Designing a minibinder against a Rickettsia felis parvulin

The starting design is an 85-residue helical minibinder that rests mainly through its third and fifth helices on the target, the PpiC domain of a parvulin-like PPIase from Rickettsia felis. All structures and binding effects here are computed; none is measured.

Target sequence: KEQIKVAHILVKSQKEANNIKTKLSKGGNFTKLAEESSLDKASASNGGVIGYILLNQPGQLVPEFEKKAFALKVNEVSTPVKTDFGWHIIKVLE

Starting design: DDDDEVREVAAELVRALREEMRNPSARAALRQASREFAEDDAAGFSIRISLRRSNPRIRRAFDRLRGDSRRIIRVLRRVFRELFQ

Predicted starting complex, target first:
């Protein structure tokens, strides 16, 4: 059984997500961008941190999010991921 | 736009959450979550995570949705409407 610690920045549009990704690629601070921009207020106030998630736990999180998150290396930031909540930029912390 | 599972999960969650709301702190936290969700349903992402962790009955009910984000939003909308309207 495998687990990862994840963070995300949730925005409403692909354009906003692409802008966030571009800023991160240029050395932007993930924690600050999450605090400033994320619509997920619970995690935004903590730098976007969601916590630990477990591999193959049905219903734990949104499948599109989980699939992308588990494909990332530690400290890697995802391409934008669409869910019905909006667009996610995901980072694996551990 | 609603399916039978959304209605069934919402009904089970309402029953479980009404029991938890007998605790004033739990009621206040849930009311705050309802206000956040009303401002933007994107808040549902973390609200579901928090609720799922709080109670095994709630966790099992949410897990029937298999993480489907549209269904989660629909369920939360129904739940908060029932609890606070």
């Amino acid at each position: 059984k495998e687990q990862i610690k994840v963070a995300h920045i949730l925005v409403k549009s692909q354009k906003e997500a692409n802008n966030i990704k571009t800023k991160l690629s240029k050395g932007g601070n993930f924690t600050k961008l999450a605090e400033e921009s994320s619509l997920d207020k619970a995690s935004a106030s903590n730098g976007g941190v969601i916590g630990y998630i477990l591999l193959n736990q049905p219903g734990q999180l949104v499948p599109e999010f989980e699939k992308k998150a588990f494909a990332l290396k530690v400290n890697e930031v995802s391409t934008p991921v669409k869910t019905d909540f909006g667009w996610h930029i995901i980072k694996v912390l551990e | 736009d609603d399916d039978d599972e959304v209605r069934e999960v919402a009904a089970e969650l309402v029953r479980a959450l009404r029991e938890e709301m007998r605790n004033p702190s739990a009621r206040a936290a849930l009311r705050q979550a309802s206000r956040e969700f009303a401002e933007d349903d994107a808040a549902g992402f973390s609200i579901r995570i928090s609720l799922r962790r709080s109670n095994p009955r709630i966790r099992r009910a949410f897990d029937r949705l298999r993480g489907d984000s549209r269904r989660i939003i629909r369920v939360l909308r129904r739940v908060f409407r029932e609890l606070f309207q």

On binder helix 3, F45 nestles among target H8, I50, F65, F85 and H88, while A42 meets target L10 and L39. On helix 5, S69, R70, I72 and I73 cover the target loop carrying D84 and F85. Binder D40 and D41 form salt bridges with target K12. Each round mutates the working design, meaning the best binder so far, and is judged against it.

Q: What does G44->V + F45->L + D63->I do?

A: Predicted affinity falls sharply, and no reliable complex emerges. Binder G44 and D63 originally only graze the target, whereas F45 is well enclosed. Losing its ring is a likely cause, though the three mutations cannot be separated here.

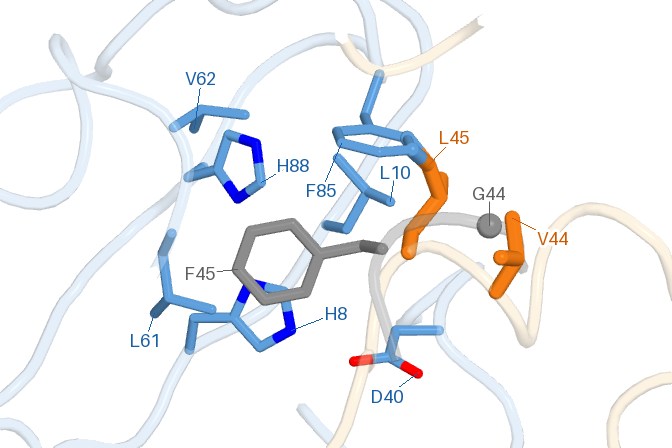
F45->L and G44->V near target H8, F85 and H88, with old side chains gray, new ones orange and target residues blue. Dashes in these pictures mark polar contacts in a single prediction; the text goes by what most predictions agree on, which may be fewer bonds.

Q: How does A42->Y fare alone?

A: Predicted binding is greatly reduced. Alanine's methyl group fits against target L10 and L39, but with tyrosine the binder finds no convincing placement. The ring probably needs more room than these leucines allow.

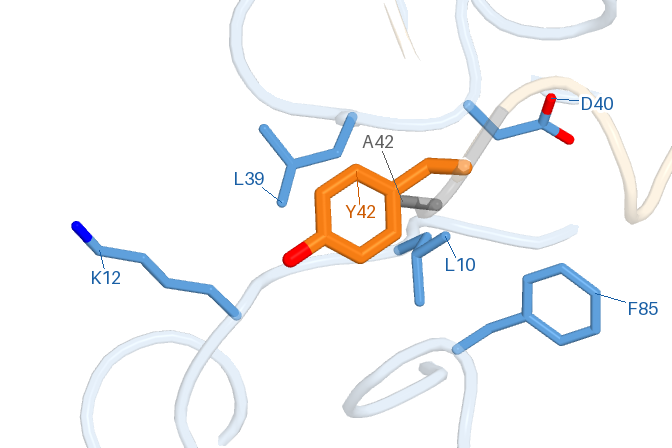
A42->Y beside target L10 and L39.

Q: What about A42->W + R48->Q + R70->K?

A: Predicted affinity drops steeply, leaving no dependable arrangement. Beforehand, binder R48 hydrogen-bonds to the backbone of target G59 and Q60, and binder R70 pairs with target D84. Disturbing those may matter, but crowding at position 42 could suffice.

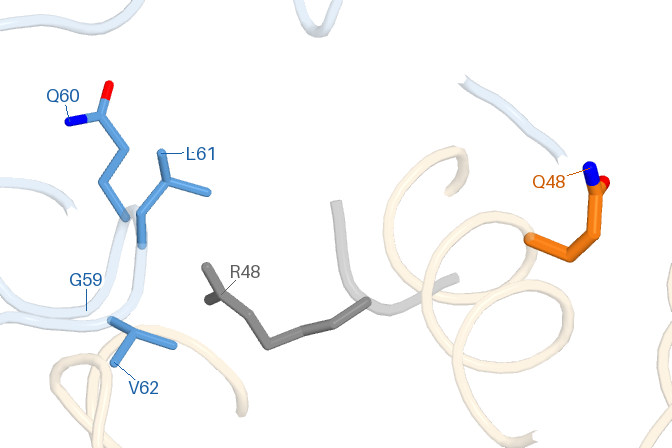
R48->Q near target G59 and Q60, overlaid on the earlier design's pose.

Q: What follows from F45->S + S69->L + R70->Y?

A: There is a large fall in predicted affinity, and the binder's placement becomes uncertain. Serine removes the central aromatic ring, while leucine enlarges a residue already touching target V62, D84 and F85. Tyrosine cannot keep the salt bridge to target D84, so both contact helices may suffer.

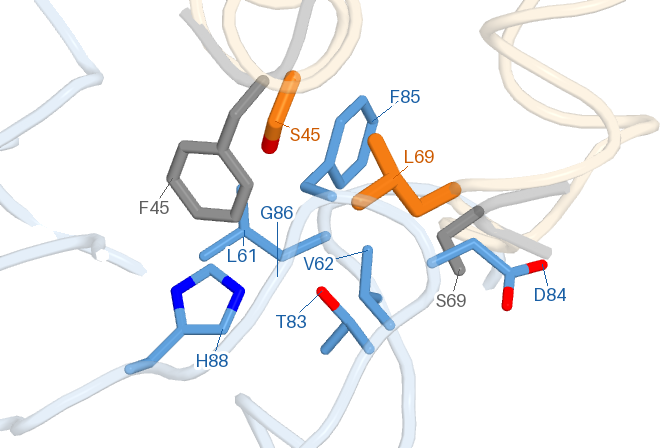
F45->S and S69->L near target V62, D84 and F85, overlaid on the earlier design's pose.

Q: And G44->P + S46->G + R66->Q?

A: Predicted binding is much reduced, without a credible complex. Binder S46 originally hydrogen-bonds to target D40, while loop residue R66 hardly reaches the target. Proline and glycine both tend to weaken helices, so helix 3 may be distorted.

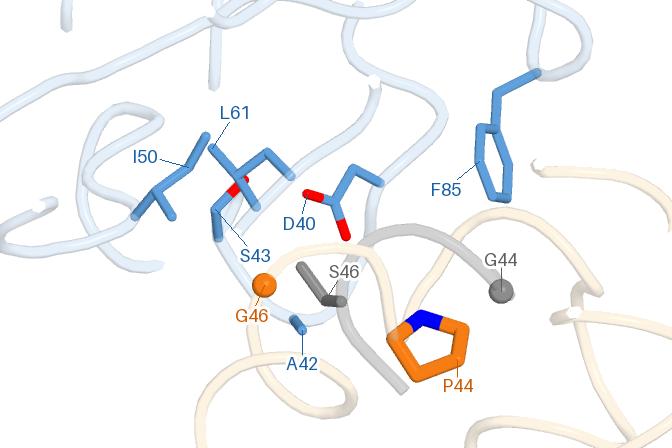
S46->G and G44->P with target D40, I50 and F85.

Q: Where does F45->L + I49->Y + R66->K lead?

A: Predicted affinity falls far, and the new contacts cannot be assigned. Position 45 again loses its ring, and binder I49, which lay against target L61, becomes bulkier. Either could spoil the fit.

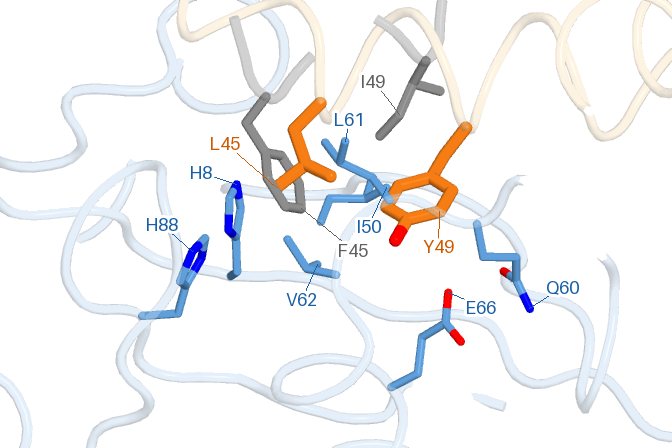
F45->L and I49->Y among target H8, I50 and L61.

Q: What happens with A42->P + R66->K + R70->I?

A: Predicted binding is heavily reduced, with no settled orientation. Proline may alter how helix 3 meets target L10 and L39, and isoleucine offers no charge to target D84. Their shares of the loss are unknown.

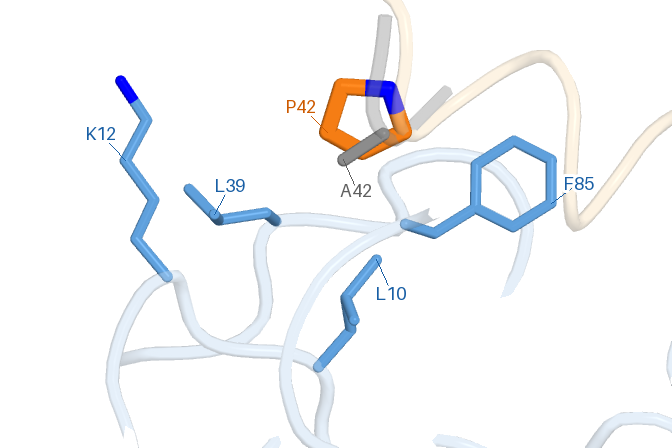
A42->P beside target L10 and L39.

Q: What does D63->H do by itself?

A: Predicted affinity falls sharply. From helix 4, the aspartate skims target P58, G59 and Q60; histidine skims only the proline, and binder F45 gains contact with target L61. These small shifts do not explain the loss.

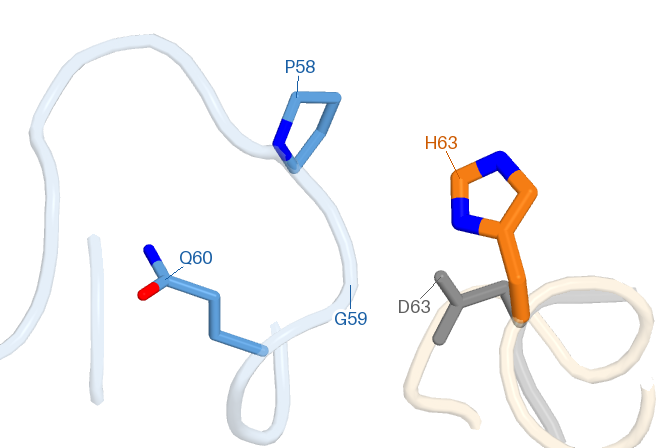
D63->H near target P58, G59 and Q60.

Q: How does A16->V + A42->G + R48->W fare?

A: Predicted affinity rises, and all three mutations enter the working design. Where arginine made backbone hydrogen bonds, binder W48 lies against target Q60, L61, V62 and F85, a largely nonpolar patch suited to a broad ring. Binder G42 gives up alanine's packing, and position 16, on helix 1, has no lasting target contact before or after.

Elsewhere, binder R53 gains a hydrogen bond to the backbone of target I50, while binder D41 and F45 lose target K12 and F65, respectively. Tryptophan is a plausible contributor, but this round does not isolate it.

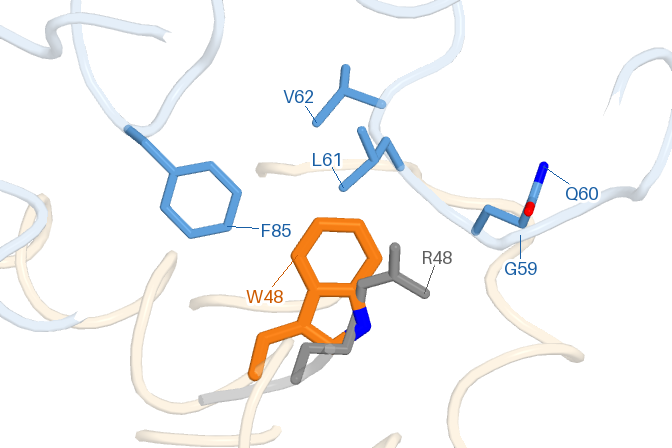
R48->W with target Q60, L61, V62 and F85.

Q: On this working design, what does A43->E + F45->K + R52->Q do?

A: Predicted binding is greatly reduced, and no trustworthy complex results. Binder A43 previously brushed target L39, and binder R52 leaned on target Q60. Either mutation may contribute, but placing a charged lysine in the largely nonpolar pocket around position 45 looks especially costly.

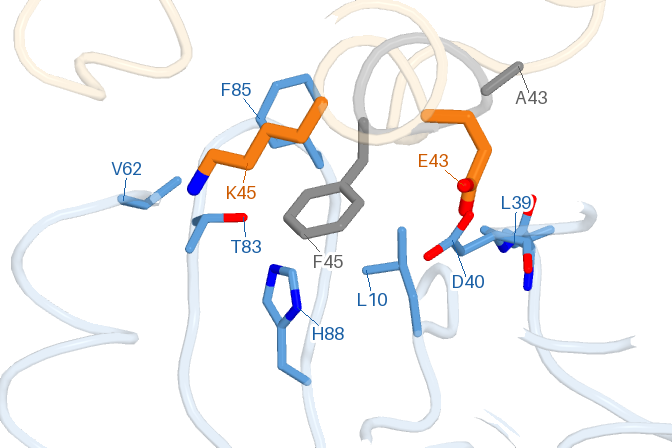
F45->K and A43->E near target L39, F85 and H88, overlaid on the earlier design's pose.

Q: What about F45->R + I49->L + D63->E?

A: Predicted affinity drops steeply, with the binder's position unresolved. Arginine probably suits the pocket no better than lysine. The reshaped side chain beside target L61 and the change at the sensitive binder position 63 may add to the loss.

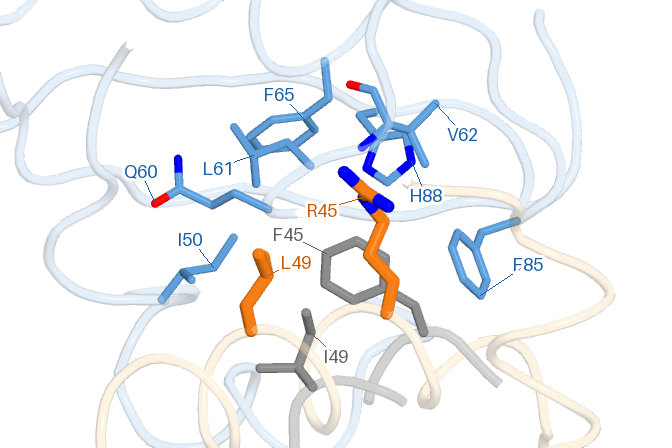
F45->R and I49->L among target I50, L61 and F85.

Q: And G42->P + F45->R + R70->K?

A: Predicted binding is again far weaker, with no clear way of docking. A charge at position 45 is the recurring suspect, although proline in helix 3 and a different side chain against target D84 complicate the reading.

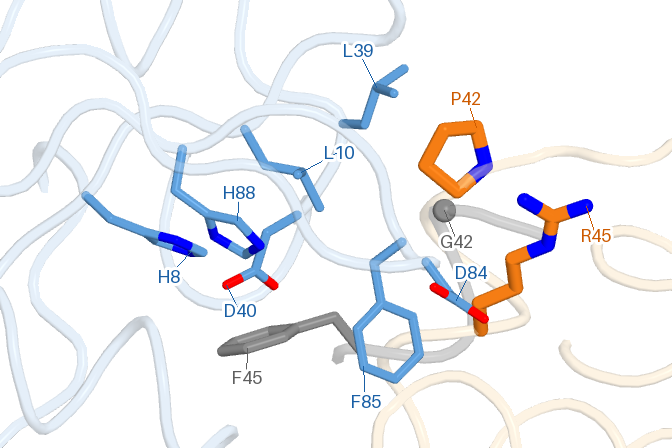
F45->R and G42->P near target H8, L10 and F85, overlaid on the earlier design's pose.

Q: What does F45->L do alone?

A: Predicted affinity falls a long way. In the working design, phenylalanine touches target H8, D40, I50, L61, F85 and H88, whereas leucine keeps only target F85. Binder R53 also loses its hydrogen bond, though binder D41 regains target K12. Being hydrophobic is apparently not enough: the pocket seems to need a ring's reach and flat shape.

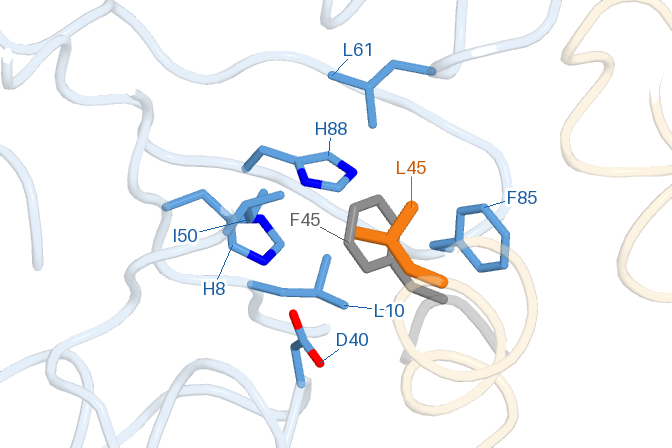
F45->L among target H8, I50, L61, F85 and H88.

Q: What comes of A43->R?

A: Predicted binding is improved, and the mutation is kept. Alanine only brushed target L39, while arginine reaches along target K41. Both are positive, so packing between their long side chains may outweigh the repulsion. Binder R52 also gains a hydrogen bond to the backbone of target Q60, although binder W48 and I49 lose contact with target Q60 and L61, respectively.

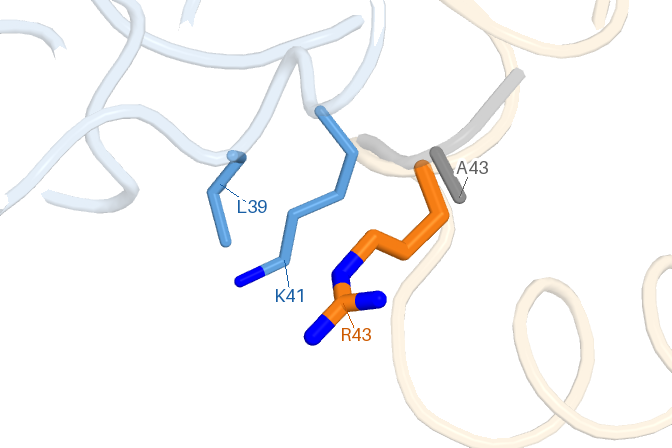
A43->R beside target L39 and K41.

Q: How does W48->F compare?

A: Predicted affinity falls sharply. Tryptophan spans target L61, V62 and F85, but phenylalanine covers only target Q60 and L61. Contacts recovered by binder D41 and I49 do not compensate. This suggests that the larger ring matters because it reaches target V62 and F85.

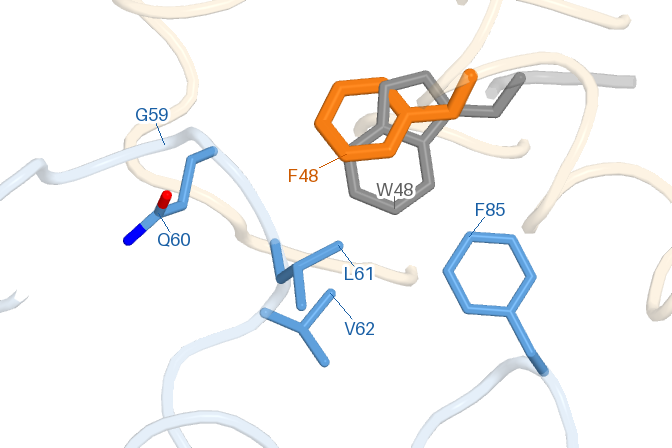
W48->F with target Q60, L61, V62 and F85.

Q: What happens with D40->V + R70->K + I72->S?

A: Predicted binding is much reduced. Valine, in a binder loop, gains packing against target L39. Position 70 still touches target D84 but loses its backbone hydrogen bond, and serine gives up isoleucine's contact with target F85. A looser hold by helix 5 is a reasonable explanation, though no single mutation can be blamed.

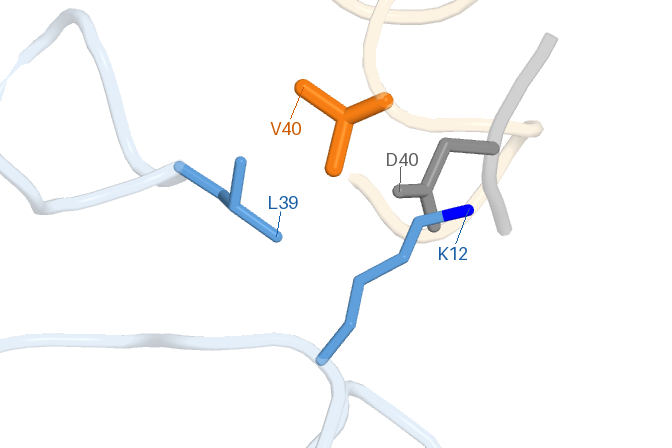
D40->V near target K12 and L39.

Q: What about R66->I?

A: Predicted affinity takes a large fall. The loop arginine only grazes target G59 and P63, whereas isoleucine settles against target P58, and binder D41 regains its salt bridge. These added contacts leave the decline unexplained.

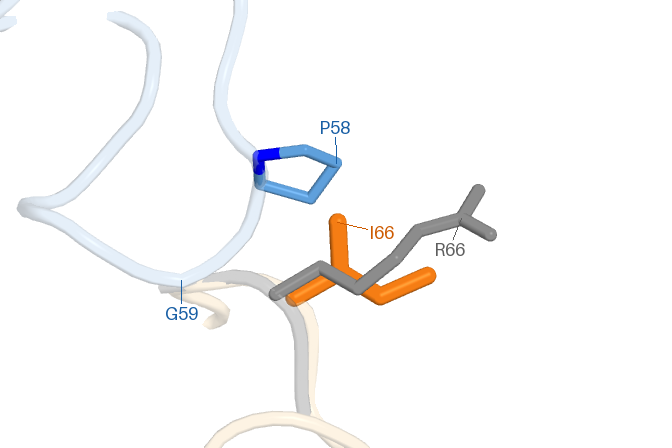
R66->I beside target P58 and G59.

Q: What does S46->G do alone?

A: Predicted affinity rises, and glycine joins the working design. Serine's hydrogen bonds to target D40 and the backbone of target K41 and A42 disappear, as does the bond from binder R52 to target Q60. In exchange, binder E36 meets target K41, and binder D40 and R43 close onto target L39. Removing the side chain may let this edge sit closer. The earlier loss involving S46->G may therefore reflect its companion mutations or the different background.

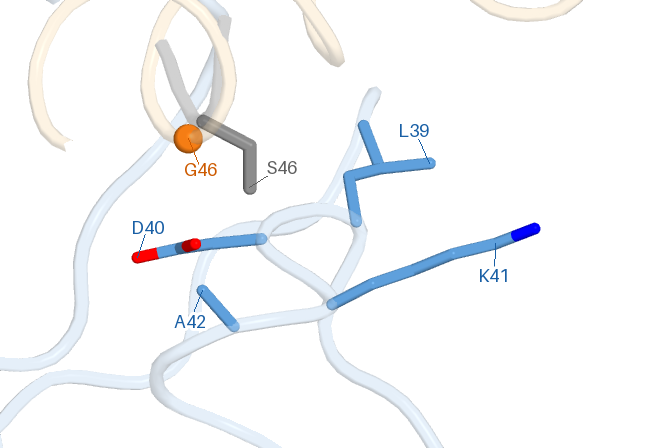
S46->G near target L39, D40, K41 and A42.

The best design overall carries A16->V + A42->G + A43->R + S46->G + R48->W. Its interface is modelled with confidence, and its predicted binding is greatly improved over the start.

Final design: DDDDEVREVAAELVRVLREEMRNPSARAALRQASREFAEDDGRGFGIWISLRRSNPRIRRAFDRLRGDSRRIIRVLRRVFRELFQ

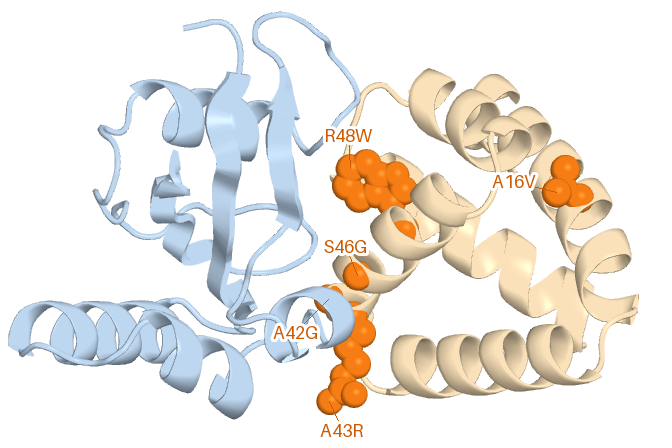
The final complex, with the target pale blue, the binder pale orange and side chains that differ from the start as orange spheres.

The predictions favor an aromatic pair on binder helix 3: phenylalanine at 45, among target H8, I50, F85 and H88, and tryptophan at 48, across target L61, V62 and F85. Around them, they favor a small residue at 42, glycine at 46 and arginine at 43, near target L39 and K41. Helix 5 keeps S69 and R70 for hydrogen bonds to target D84, and the nonpolar I72 and I73 for packing against target F85. At the rim, acidic binder residues E36, D40 and D41 pair with the target's lysines.

The predictions disfavor shrinking either aromatic residue or adding bulk at 42. Charge at 45, proline in helix 3 and changes to the helix 5 contacts also fare poorly, though only tested in combinations. Binder D63 and R66 are best retained, since even these lightly touching residues prove costly to predicted binding when replaced.